Researcher: The target is electron transfer flavoprotein subunit alpha from Mycobacteriales.

Target sequence: MAEVLVLVEQDAEGALKKVTSELITAARALGSPSAVVVGAPGSADGIIDGLKEAGAEKIYVAESDDAGSYLISPQVDVLSAIAEQASPAGILVAATADGKEIAGRLGVRLGSGVLADVIDVKDGAVGIHSIFGGAFTVDAVAKGDTPVFSVRPGGVEAARRPAPASASTSRSRPRPRVR

Starting minibinder sequence: MPLFDDLDEGRYAVTITDLDLGGVFVVVKAPMDESDLVRVAIEMARINGYSPNFKVEVIQDPDLGRRVAREVREALR

Folding the sequences together gives this model.
């Protein structure tokens, strides 16, 4: 089953934001959720169990002083590097201001289309948009091997909880790169 | 594939192609008329941040597609 990369969101105290579990849940429609932690040294230490409970089947950790000091370039560099190695079925980030910027840069870097501000995803790499105050629901696909989605926080219910316990508990460490 | 076989269901297949990055298939939940389709196509282009260098096609109905493409280009100029 192809991986789906999920950029982990943490608050200022390092705790997982609720949107992270929503992204992991949404990723299951496309493949096997792989959580990607990018941050200062130690960023992953307190959240590994939470990511497993949310359903992450693999956890990439890219920690560096630069990743703690910059908000967008390290995320783009790490996600693009993993995508080139793992050939994921897609990449999901939260549709925050930073996340939308990360998604846009990934689309350029990978030569893939971006679907911004979706409320959910579904099989076939389909993004679902709700526009004009919910008056229209639009199914869209992006071209490219690795579509990138920014997902509206609160759009996806976390009711589809963690993967079965037989899932790997291993932690993978991609080469952290800040280019 | 005949996404427009049942136009009375108000479902359209619209391709908006950003000529720099690639295209997006859009299947809209019906019902809507042609003016609503134009509004939706414009909004999808804006939400996804497409450059001014894009095209709009309505798959399976070239006459409708030409009308929608004309309206969207005019609205985005």
């Amino acid at each position: 089953m192809a991986e789906v990369l999920v950029l982990v969101e943490q608050d200022a105290e390092g705790a997982l934001k609720k949107v992270t579990s929503e992204l992991i849940t949404a990723a299951r429609a496309l493949g096997s959720p792989s959580a990607v932690v990018v941050g200062a040294p130690g960023s992953a230490d307190g959240i590994i169990d939470g990511l497993k409970e949310a359903g992450a089947e693999k956890i990439y950790v890219a920690e560096s002083d630069d990743a703690g000091s910059y908000l967008i370039s390290p995320q783009v560099d790490v996600l693009s590097a993993i995508a080139e190695q793992a050939s994921p079925a897609g990449i999901l980030v939260a549709a925050t201001a930073d996340g939308k910027e990360i998604a846009g840069r990934l689309g350029v870097r990978l030569g893939s289309g971006v679907l911004a501000d979706v409320i959910d995803v579904k099989d076939g790499a389909v993004g679902i948009h709700s526009i004009f105050g919910g008056a229209f629901t639009v199914d869209a696909v992006a071209k490219g091997d690795t579509p990138v989605f920014s997902v509206r926080p609160g759009g996806v219910e976390a009711a589809r909880r963690p993967a079965p316990a037989s899932a790997s508990t291993s932690r993978s460490r991609p080469r952290p790169r800040v280019r | 594939m005949p996404l427009f076989d049942d136009l009375d269901e108000g479902r359209y297949a619209v391709t908006i192609t950003d000529l720099d990055l690639g295209g997006v298939f859009v299947v809209v939940k019906a019902p809507m008329d042609e003016s609503d389709l134009v509004r939706v196509a414009i909004e999808m282009a804006r939400i996804n941040g497409y450059s001014p260098n894009f095209k709009v096609e309505v798959i399976q109905d070239p006459d409708l597609g030409r009308r929608v493409a004309r309206e969207v280009r005019e609205a985005l100029r």

Modeller: All structures and outcomes here are computed predictions, and no binding has been measured.

Researcher: What does V28L do in the binder?

Modeller: It ranks better than the starting design and becomes the parent. This loop residue lies against target V138 as either valine or leucine. Elsewhere, binder L21 leaves target V108, and binder G23 loses its backbone hydrogen bond to target K143. These contacts do not explain the gain.

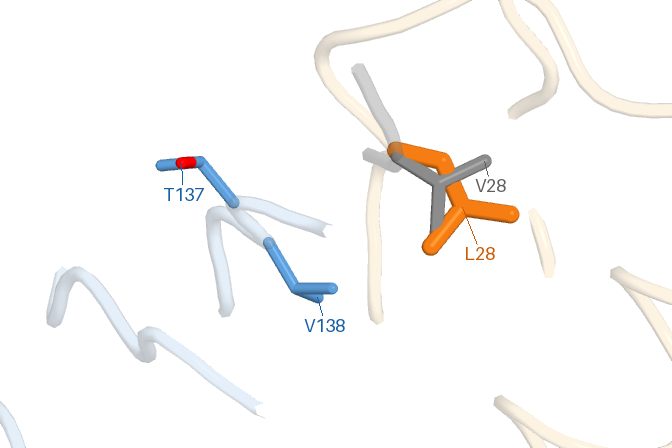
Binder mutation V28L is shown with the old side chain in gray, the new one in orange, and target T137 and V138 in blue. Each close-up shows one of several predicted models, with close polar atoms joined by dashes; the description keeps to bonds found in a majority of the models.

Researcher: How does V24E/F25I/N48Q compare with that parent?

Modeller: Computed binding goes up, and all three mutations are carried forward. The pose shifts. In the binder's second strand, residue 24 moves from target L115 to K143, where glutamate forms a salt bridge and a backbone hydrogen bond. Residue 25 leaves target V141 for L115 and A142, while binder V26 takes over the backbone bond to V141. In the first helix, Q48 keeps asparagine's hydrogen bond to the target A116 backbone and also reaches L115. The new strand alignment may fit better, but no single mutation can take the credit.

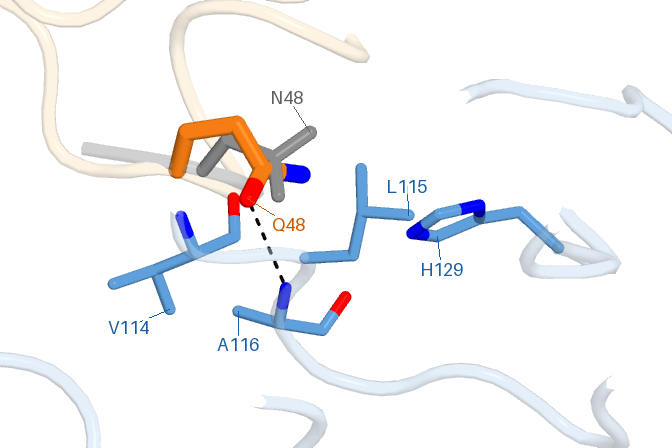
Binder mutation N48Q appears with target V114, L115, A116 and H129.

Researcher: What about going back to valine with L28V?

Modeller: That is predicted to be harmless, with no gain, so the parent keeps L28. In the shifted pose, leucine touches target V126, D139 and V141 and makes a backbone hydrogen bond to D139. Valine retains only the interactions with D139, which suggests that leucine's extra reach matters little in this arrangement.

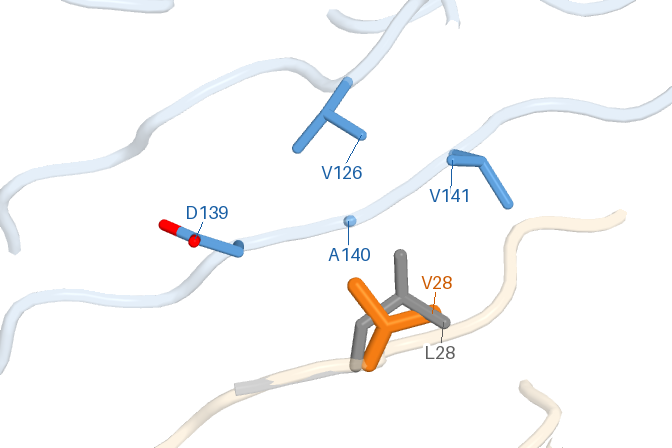
Binder mutation L28V is drawn beside target V126, D139, A140 and V141.

Researcher: And K29N, next along the loop?

Modeller: It is computed to be favorable, and this variant becomes the parent. Lysine contacts target D139 and bonds to its backbone, but sits near the like charge of target K122. Asparagine hydrogen-bonds to the backbones of target T137 and D139 and rests against V138 and D139. The neutral amide probably helps by relieving repulsion, by fitting the strand edge better, or both.

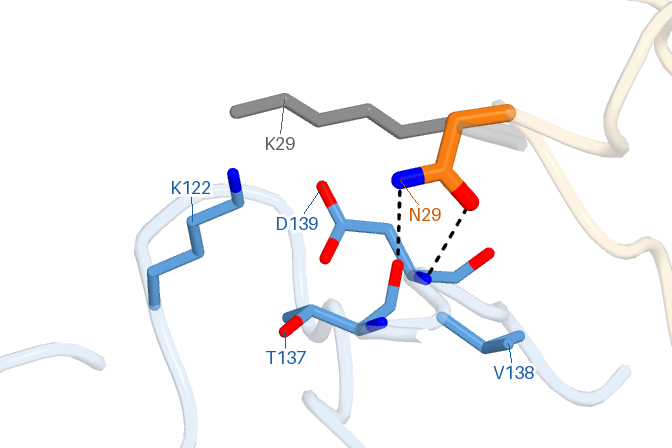
Binder mutation K29N is shown with target K122, T137, V138 and D139.

Researcher: What happens with I25F?

Modeller: Computed binding is about the same, and I25 stays. Phenylalanine meets target L115 and A142 just as isoleucine does, so this hydrophobic patch seems to accept either a ring or a large branched side chain.

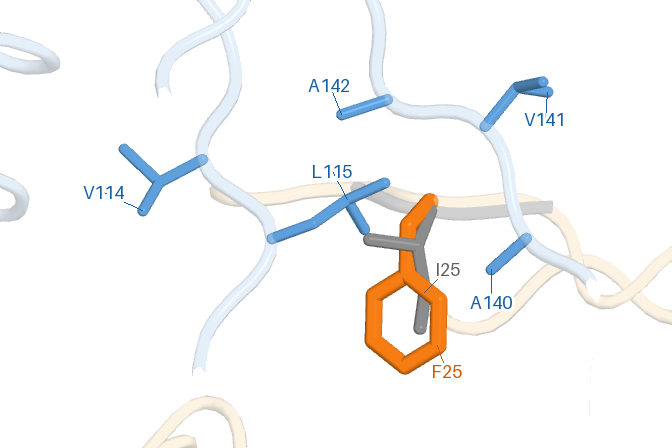
Binder mutation I25F appears among target residues including L115, V141 and A142.

Researcher: And I25V at the same strand position?

Modeller: This variant ranks far worse and is dropped. Valine still touches target L115 but no longer reaches A142. It is only one carbon smaller than isoleucine, so spanning the patch appears to matter more than simply being hydrophobic.

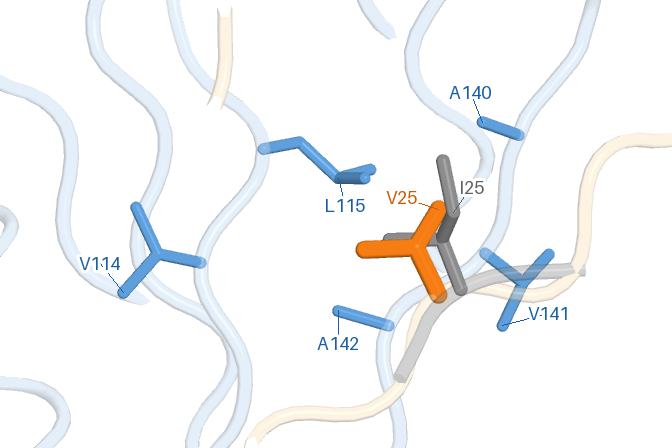
Target V114, L115, A140, V141 and A142 are drawn around binder mutation I25V.

Researcher: How does T15I/L28I/A69Q fare?

Modeller: It ranks about level with the parent, which is retained. Binder positions 15, in the first strand, and 69, in the second helix, have no consistent contact with the target before or after. I28 keeps the backbone bond to target D139 and the contacts with V126 and D139, but loses V141. Taken together, these changes seem to leave the important interactions intact.

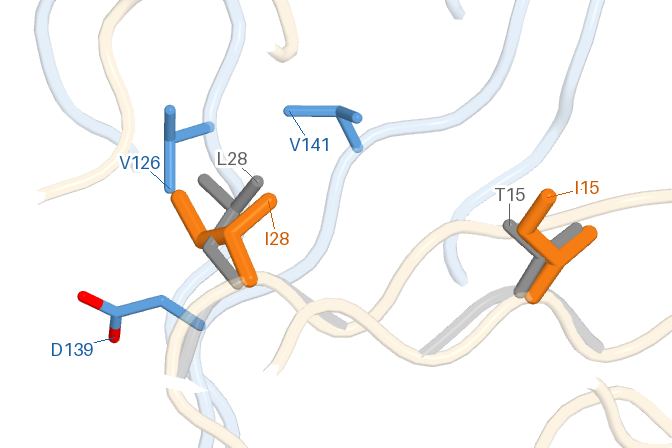
Binder mutations L28I and T15I are shown with target V126, D139 and V141.

Researcher: What is the effect of I25A?

Modeller: Computed binding goes down sharply, so isoleucine remains. Where it sits snugly against target L115 and A142, alanine only grazes those residues and V141. Binder N29 also loses contact with target V138. As with valine, the side chain is probably too short to fill the space.

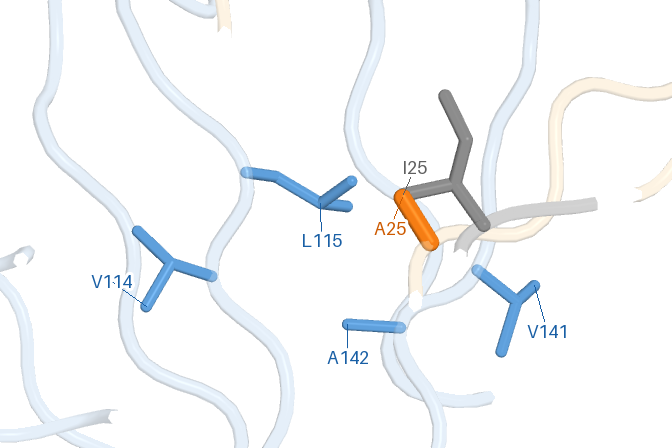
Binder mutation I25A appears beside target V114, L115, V141 and A142.

Researcher: What about L28H/N29K/D36M?

Modeller: The combination is predicted to be very harmful and is not kept. H28 holds the backbone bond to target D139 and touches V141, but loses V126. K29 makes no lasting contact, giving up asparagine's bonds to target T137 and D139. In the first helix, M36 lies against target F136 as aspartate does. Binder V26 also loses its packing against target V141, and binder V40 moves from target I131 to F132. Losing N29 plausibly contributes, given the K29N result, but the effects cannot be separated here.

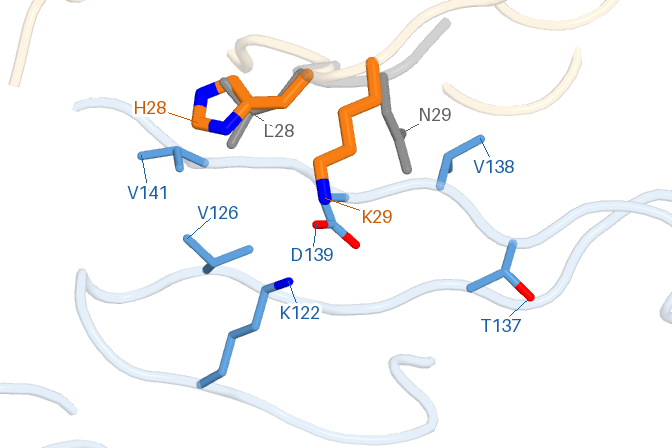
Binder mutations L28H and N29K are drawn with target K122, V126, T137, V138, D139 and V141.

Researcher: And L28Y on its own?

Modeller: It ranks worse, leaving the parent unchanged. Tyrosine keeps the backbone bond to target D139 and the contacts with D139 and V141, but loses V126. Valine loses V126 without penalty, so that alone is no explanation. The bulky ring may be awkward in this loop.

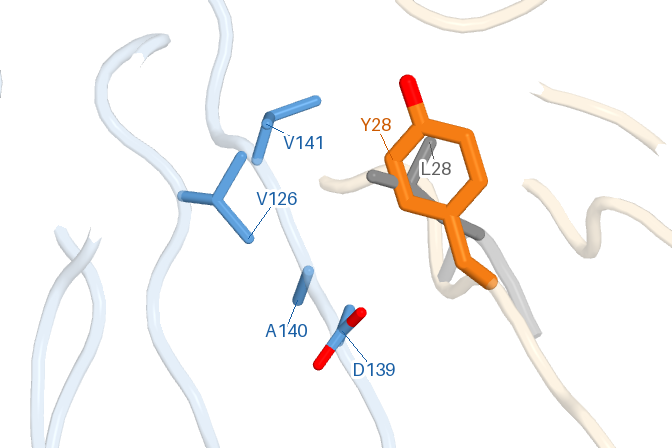
Target V126, D139, A140 and V141 accompany binder mutation L28Y.

Researcher: What does R39I do in the first helix?

Modeller: It is computed to be neutral, and R39 stays. Arginine leans on target F132, while isoleucine touches both F132 and F136. The positive charge seems dispensable, and the added hydrophobic contact brings no evident benefit.

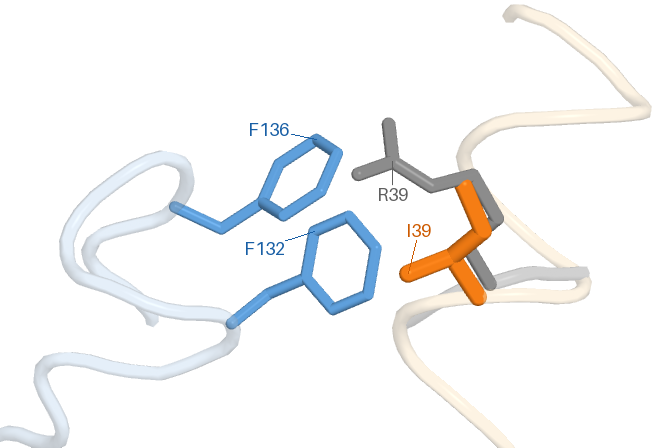
Binder mutation R39I is shown next to target F132 and F136.

Researcher: How does V26L/V27R/V40R compare?

Modeller: It is computed to be strongly unfavorable and is discarded. The binder cannot be placed reliably on the target, so there are no new contacts to interpret. In the parent, V26 pairs with target V141, V27 touches target V138, and V40 sits against target I131 and F136. Long, charged arginines probably suit those nonpolar surfaces poorly, although any of the three mutations could contribute.

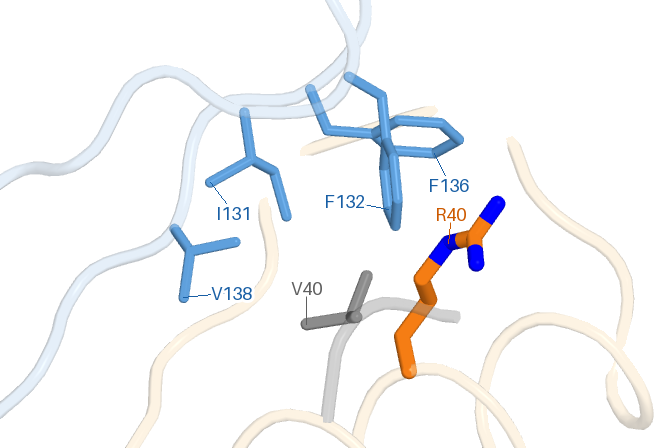
Binder mutation V40R appears with target I131, F132, F136 and V138.

Researcher: What happens with E24F?

Modeller: It ranks far worse, so E24 stays. Glutamate lies against target K143, whereas phenylalanine goes to target L115 and the pose shifts. Binder I25 leaves target L115 and A142 and takes the backbone bond to V141 away from binder V26. Binder V26 now touches target V138, and binder V27 bonds to target D139. This resembles the starting alignment, suggesting that a hydrophobic residue at 24 competes with I25 for the same patch.

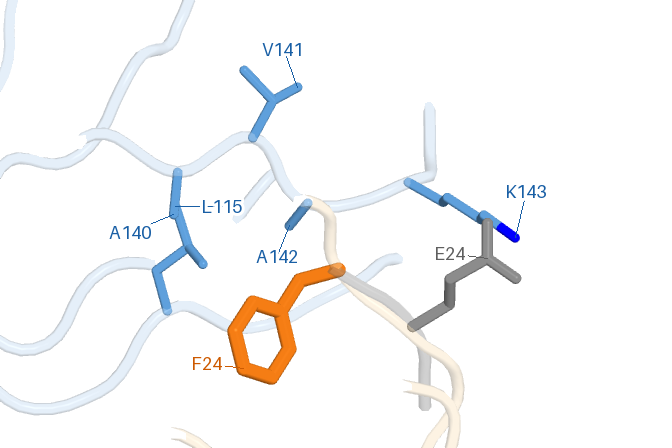
Binder mutation E24F is drawn with target L115, A140, V141, A142 and K143.

Researcher: How about L28K?

Modeller: Computed binding is essentially unchanged, and the parent stands. Lysine gives up leucine's packing against target V126, D139 and V141, and binder V26 loses its packing against V141 too. The backbone bond from residue 28 to target D139 survives, again suggesting that this side chain's contacts are dispensable in the current pose.

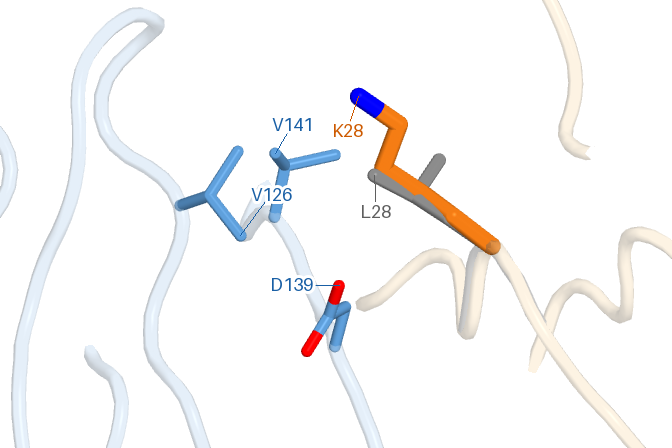
Target V126, D139 and V141 are shown with binder mutation L28K.

Researcher: What does I25D do?

Modeller: It is predicted to be harmful and is not adopted. Aspartate loses the contacts with target L115 and A142 and instead makes a backbone hydrogen bond to K143. Binder Q48 gains a bond to the target V114 backbone, but binder L28 loses target V126, and binder N29 loses target V138 and its bond to D139. A short, charged side chain is unlikely to suit the hydrophobic patch. The new bonds may explain why the penalty is smaller than with valine or alanine.

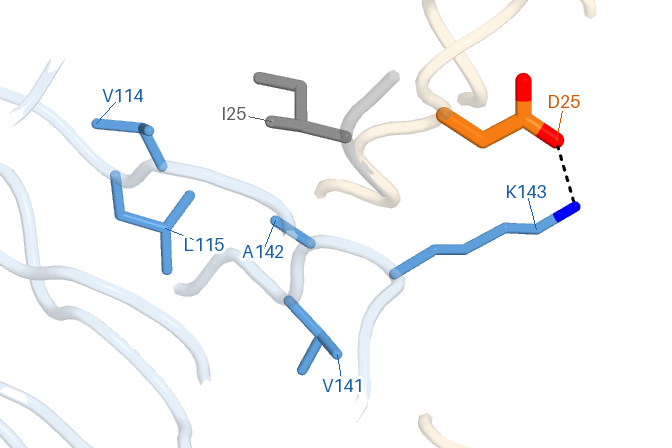
Binder mutation I25D appears with target V114, L115, V141, A142 and K143.

Researcher: Which design is best overall?

Modeller: The parent carrying V24E/F25I/V28L/K29N/N48Q, which ranks far better than the start and has a confidently predicted interface.

Final sequence: MPLFDDLDEGRYAVTITDLDLGGEIVVLNAPMDESDLVRVAIEMARIQGYSPNFKVEVIQDPDLGRRVAREVREALR

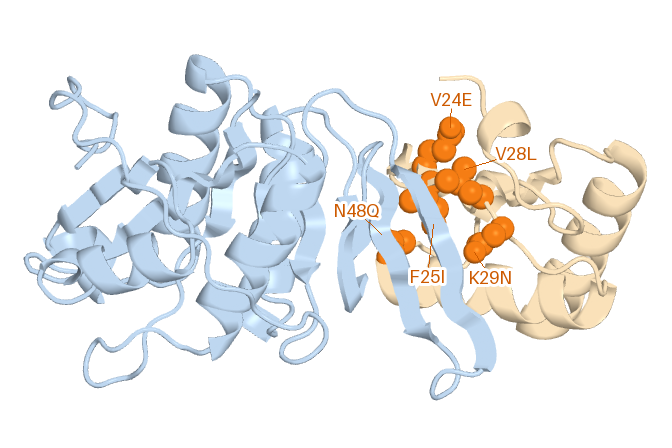
The whole final complex shows the target in pale blue and the binder in pale orange, with side chains that differ from the start as orange spheres.

Researcher: What does this target want from a binder?

Modeller: The predictions favor a strand and loop running along target T137 to K143, with binder V26, L28 and N29 hydrogen-bonding to the target backbone. Beside them, the binder's first helix covers a largely nonpolar surface: V40 meets target I131 and F136, M44 meets target H129 and V138, and I47 and Q48 meet target A116.

Binder position 25 does best with a hydrophobic side chain large enough to span target L115 and A142, such as isoleucine or phenylalanine. Glutamate is preferred to phenylalanine at binder 24, and asparagine to lysine at 29. Position 28 accepts leucine, valine or lysine, and 39 accepts arginine or isoleucine.

In the binder, the predictions argue against small or acidic residues at 25, phenylalanine at 24 and tyrosine at 28. Arginines at 27 and 40 also look risky, though that evidence comes only from a combined variant.